The target is an ABM domain-containing protein from a Rhodobiaceae bacterium.

Target sequence: MSQLVKGERIMAFTFIARMKIHPEKRDTFVEACQELEKATLENEEGCLYYKFYKLRDENSYAVIESFENEELDEAHQQTQHFKDIVPKLMECLDGTYVREFLDPLDS

Starting minibinder sequence: DREELEELRKEVQYFFFIMMNKLDREIQRIRERIREDGGDEEEAEEELKFLEEQKERLQKLYFFFKEFFEEMLKLLQ

All structures here are predicted, and every statement about binding rests on a computed assessment of the interface, not on a measurement.

The first variant combines Y14Q, F17Y and D24P in the binder's first helix, and is predicted to impair binding severely. In the starting design, Y14 hydrogen-bonds to target Q78 and the backbone of Q77 while resting against F82 and K83. Binder F17 lies on target F82, V86, M90 and Y97, and binder D24 sits against R99 and F101. The variant cannot be placed reliably on the target, so its contacts are unknown. Losing the ring at 14 or putting a proline inside a helix could each be costly, but the mutations cannot be judged separately. The starting sequence remains the working design.

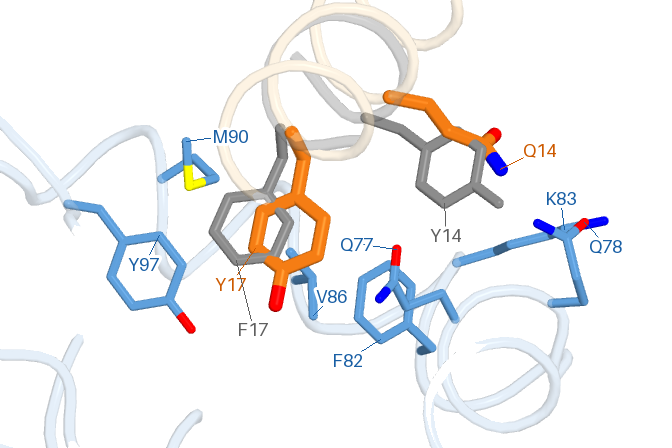
Binder mutations F17Y and Y14Q near target Q77, Q78, F82 and M90, with old side chains in gray, new ones in orange and target residues in blue. Only one of the repeated predictions is pictured each time, with dashes for its possible hydrogen bonds; only those that persist from model to model count as bonds in the text.

With I18S, N21Y and Q28Y, the predicted effect is neutral. The small serine at 18 only grazes target Q77, against which the isoleucine packed. Y21 gives up the asparagine's hydrogen bonds to target Q77 and R99, lying instead against those residues and F13. Y28 stays on target F101 and adds a hydrogen bond to D103, while binder R25 loses its salt bridge to D73. Gains and losses may cancel, and the mutations are not kept.

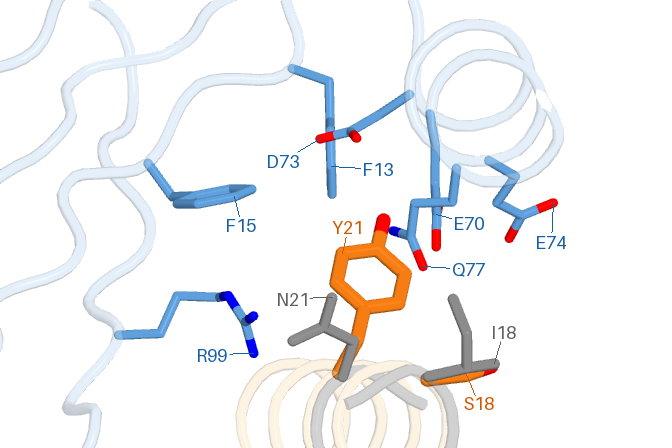
Binder mutations N21Y and I18S, with target F13, D73, Q77 and R99.

The combination F17Y, I18L and N21K is predicted to improve binding greatly. Y17 keeps the phenylalanine's packing on target F82, V86 and M90, and its hydroxyl adds a hydrogen bond to R99. L18 covers target Q77 much as the isoleucine did. K21 retains a hydrogen bond to target Q77, runs alongside F15 and R99, and forms a salt bridge with D73. Binder R25 meanwhile loses its salt bridges to D73 and E74 and settles against F101.

Both Y17 and K21 pair a nonpolar body with a polar tip, which plausibly suits a surface where hydrophobic and charged residues adjoin, although this variant cannot apportion the gain. Its result does show that F17Y is not harmful in every setting. All three mutations enter the working design.

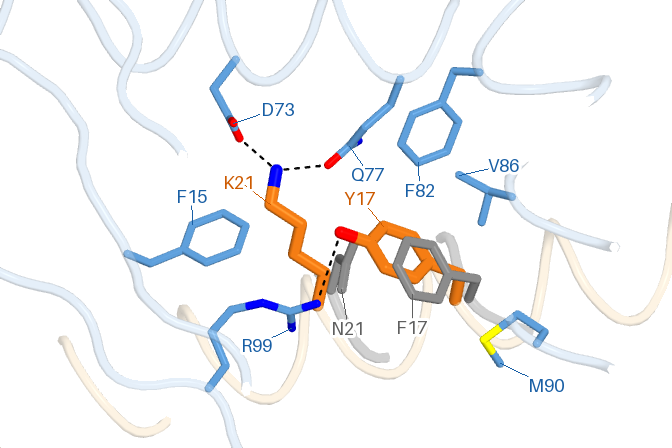
Binder mutations F17Y and N21K, with target F15, D73, Q77, F82, V86, M90 and R99.

For Y17E, M20H and R29L together, the predicted effect is strongly negative. In the working design, Y17 joins the hydrophobic patch around target F82 to R99, M20 touches target Y97, and R29 pairs with target E70. No dependable binding arrangement emerges for the variant. A charged glutamate facing nonpolar residues is a likely problem, but the lost salt bridge or the histidine could also contribute. The variant is dropped.

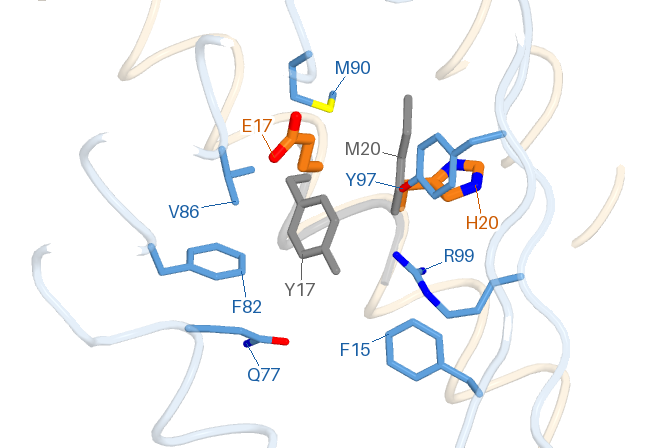
Binder mutations Y17E and M20H, with the variant laid onto the earlier design's pose beside target F82, V86, M90, Y97 and R99.

D24E alone is predicted to impair binding sharply. The working design's aspartate lies against target R99 and F101 and makes a salt bridge with R99. Glutamate preserves all of this and adds a hydrogen bond to the R99 backbone. Elsewhere, binder F63 shifts from target L93 and D94 toward T96. These contacts do not explain so large a loss, though the extra methylene may fit poorly against the target's strand. D24 stays.

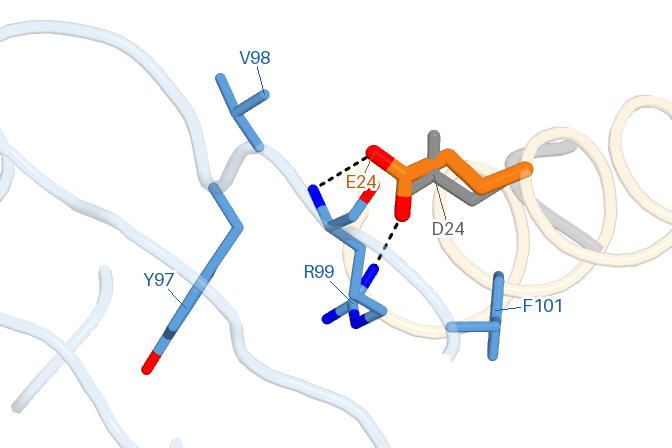
Binder mutation D24E beside target Y97, V98, R99 and F101.

M20F leaves predicted binding essentially unchanged. The methionine rests on target Y97, whereas the phenylalanine only brushes R99. The larger ring finds no substantial packing to replace what is lost, which suggests that this position contributes little. The working design keeps M20.

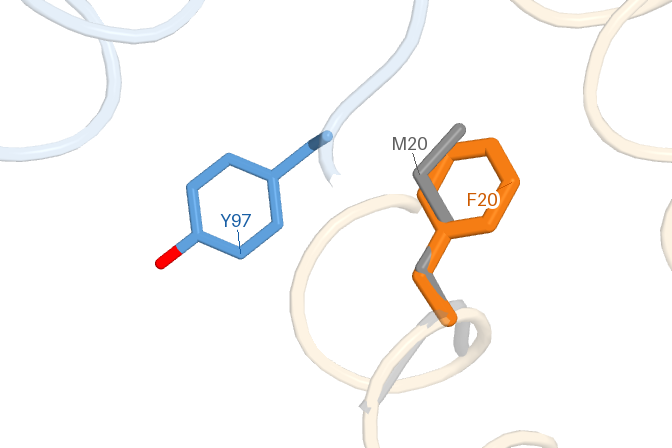
Binder mutation M20F next to target Y97.

Y17V has a negative predicted effect. Valine still touches target V86 and M90, but it is too short to reach F82 and has no hydroxyl to offer R99. The neighboring binder residue F16 comes into contact with target M90 and Y97, evidently without making up the difference. Hydrophobicity alone appears insufficient at 17, and the tyrosine is retained.

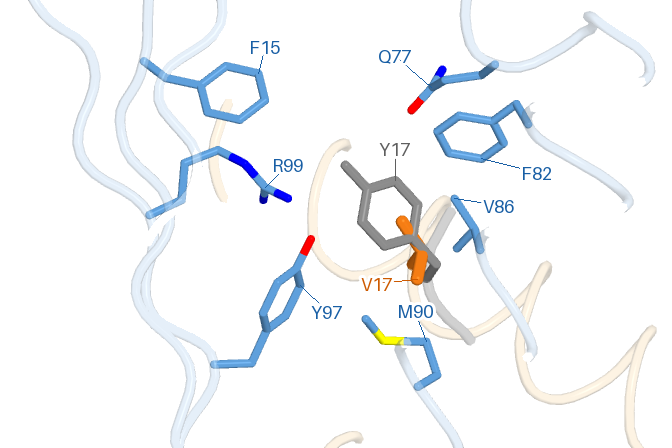
Binder mutation Y17V, with target F82, V86, M90, Y97 and R99.

Next comes D24N, which is predicted to impair binding heavily. Asparagine is nearly the same size as aspartate but is uncharged, so it cannot form the salt bridge to target R99. The variant's position on the target is too uncertain for its contacts to be read. Taken with D24E, which keeps the charge and also fares badly, this suggests that the site needs both a negative charge and a short side chain. D24 is again kept.

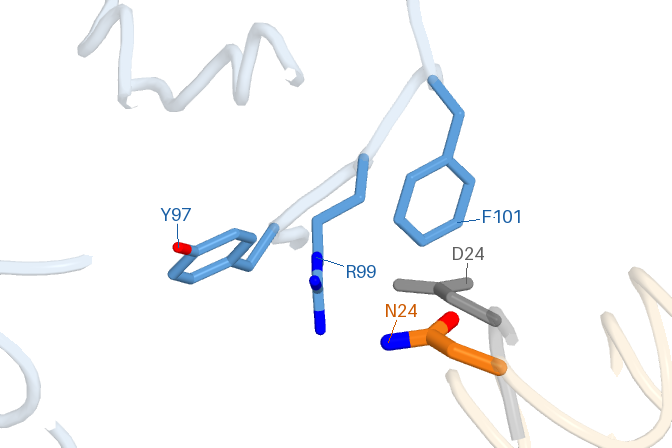
Binder mutation D24N near target Y97, R99 and F101.

The predicted effect of R9N is negligible. The arginine's salt bridge to target E91 becomes a hydrogen bond from the asparagine, and on the binder's second helix Q59 and Y62 pick up contacts with target T96. A neutral polar partner seems to serve E91 about as well as a charged one at this end of the interface. The mutation is not carried forward.

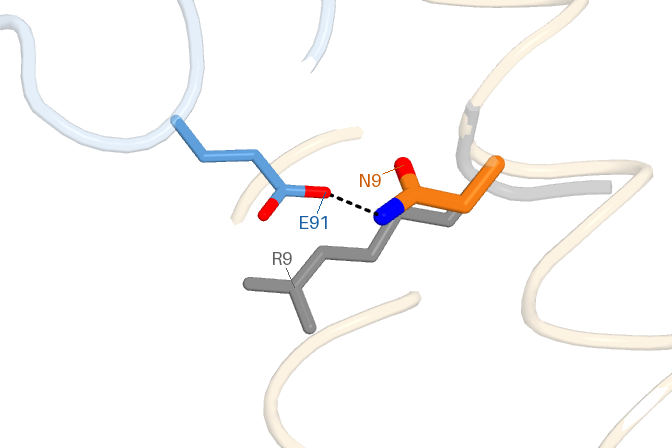
Binder mutation R9N and target E91.

E52Q, in the binder's second helix, makes no appreciable difference to predicted binding. Neither the glutamate nor the glutamine has a consistent contact with the target, so removing this charge would be expected to matter little. The working design is unchanged.

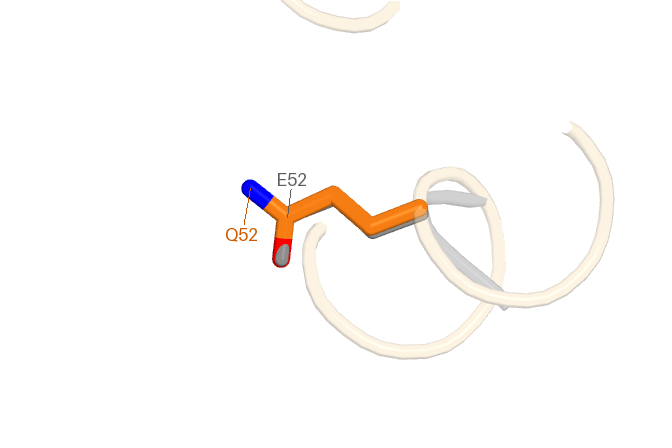
Binder mutation E52Q, with no target residue close enough to be drawn.

Q13L is predicted to improve binding. The glutamine lies against target P87, M90 and E91 and hydrogen-bonds to E91. Leucine forgoes that bond and packs on P87 and M90. Both are nonpolar, so a hydrocarbon side chain that favors helices probably matches them better than an amide does. Nearby, binder K10 gains a salt bridge to target D84, and binder Y17 now touches target Q77. L13 joins the working design.

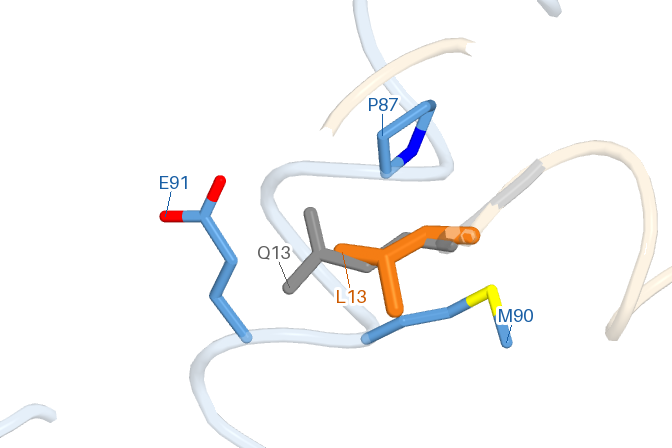
Binder mutation Q13L against target P87, M90 and E91.

When Y62H, F63K and Q77D are introduced together, the predicted effect is positive. H62 preserves the tyrosine's hydrogen bond to the backbone of target M90 and its packing on that residue, while exchanging contact with T96 for L93. F63 lay on the target loop at G95 and T96, but K63 has no lasting contact. Position 77, the binder's own C-terminus, stays clear of the target before and after.

In the first helix, binder M20 moves from target T96 onto M90 and Y97, and L13 reaches E91. The smaller ring at 62 may let the helices settle more closely around M90, but the contacts give no clear explanation and no mutation is isolated. All three are adopted.

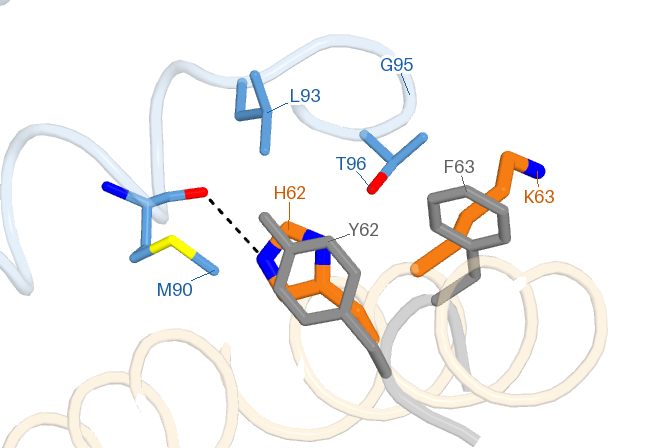
Binder mutations Y62H and F63K, with target M90, L93, G95 and T96.

M20V is predicted neither to improve nor to impair binding. Valine gives up the methionine's packing on target M90 and Y97 and makes only glancing contact with T96, Y97 and R99. Since a smaller side chain is tolerated as well as the larger phenylalanine was, close packing at 20 seems dispensable. M20 remains.

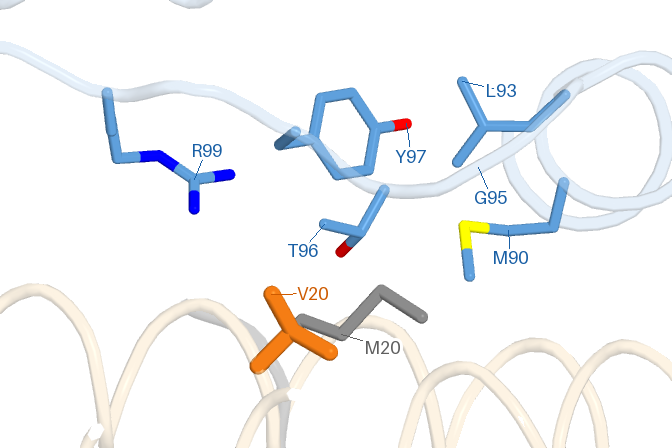
Binder mutation M20V, with target M90, T96, Y97 and R99.

Combining L13G, Y17F and Q28K gives a strongly negative predicted effect. Glycine removes the side chain that covered target P87, M90 and E91, leaving only a faint contact with M90, and it also tends to destabilize helices. F17 stays on target F82, V86, M90 and Y97 but loses the hydrogen bond to R99 and the contact with Q77. K28 lies on target F101 as the glutamine did. The changes at 13 and 17 are the likelier causes, though this variant cannot separate them. None is kept.

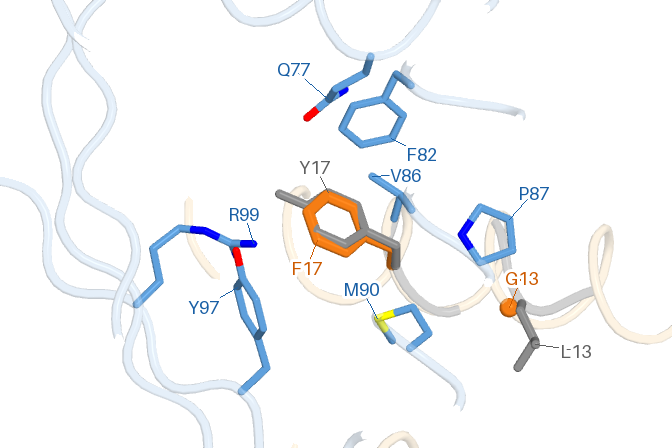
Binder mutations Y17F and L13G, with target F82, V86, P87, M90, Y97 and R99.

On its own, Y17F is predicted to impair binding markedly. The ring still packs on target F82, V86, M90 and Y97, but without the hydroxyl it no longer bonds to R99, and it loses touch with Q77. Binder K21 also changes, losing its hydrogen bond to target Q77 and its packing on F15 and lying close to the similarly charged R99.

The hydroxyl may therefore help organize the neighboring polar contacts as well as making its own. Removing it is enough to cause a large loss without L13G or Q28K, and the weaker prediction for valine, which also lacks it, fits this reading. Y17 stays in the working design.

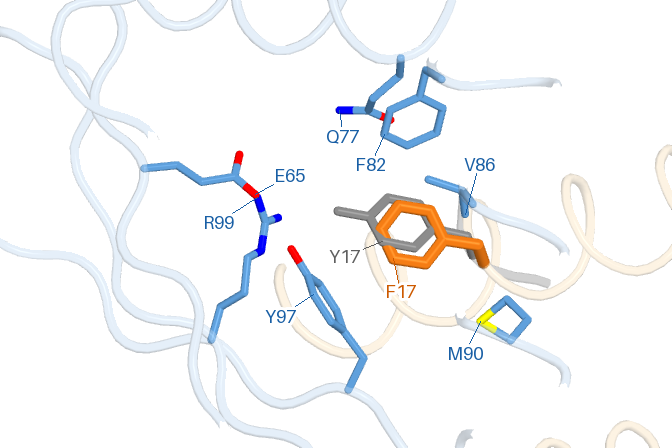
Binder mutation Y17F, with target Q77, F82, V86, M90, Y97 and R99.

With Q28E, predicted binding stays about level. Glutamine and glutamate have similar shapes and both lie against target F101, and the added charge finds no partner. The contact probably depends on the body of the side chain more than on its tip. Q28 is retained.

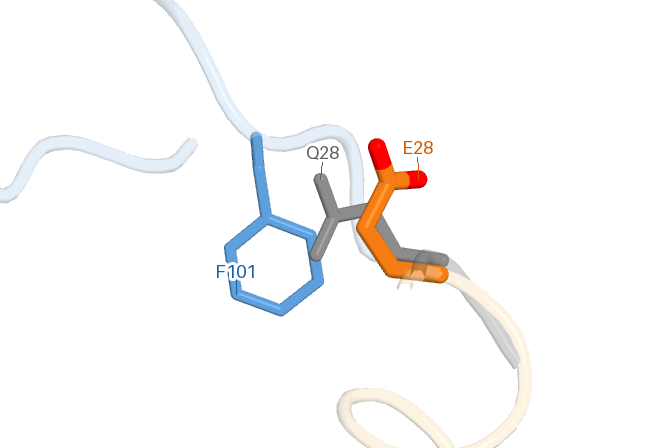
Binder mutation Q28E against target F101.

The best design overall is the working design carrying Q13L, F17Y, I18L, N21K, Y62H, F63K and Q77D. Its interface is modelled with confidence, and it is predicted to bind far better than the starting design.

Final sequence: DREELEELRKEVLYFFYLMMKKLDREIQRIRERIREDGGDEEEAEEELKFLEEQKERLQKLHKFFKEFFEEMLKLLD

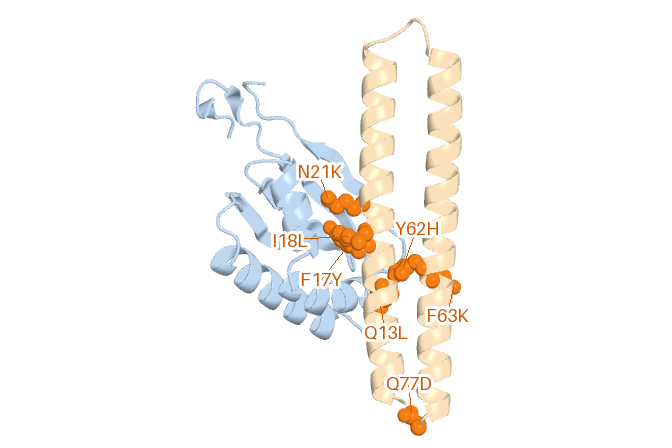
The whole final complex, with the target in pale blue, the binder in pale orange and the side chains that differ from the start as orange spheres.

For this target, the predictions favor a binder helix that covers the hydrophobic patch of F82, V86, P87, M90 and Y97 while engaging R99 on the adjoining strand. The clearest preferences are at binder positions 17 and 24. Position 17 favors tyrosine, with its ring on the patch and its hydroxyl bonded to R99. Position 24 favors aspartate, a short, negatively charged partner for the same arginine. At 13, a nonpolar leucine against target P87 and M90 is preferred to glutamine.

Other contacts are present in the best design but have not been tested singly. Binder Y14 bonds to target Q77 and Q78, K21 pairs with target D73, and R25 and R29 meet target E70. From the second helix, H62 and K66 bond to the target backbone at M90 and L93. Binder positions 9, 20, 28 and 52 accept the single substitutions tried with little predicted change.

The predictions argue against removing the hydroxyl or the ring at 17, and against lengthening or neutralizing the side chain at 24. Glycine at 13, glutamine at 14, glutamate at 17 and proline at 24 are also suspect, although each was seen only alongside other mutations.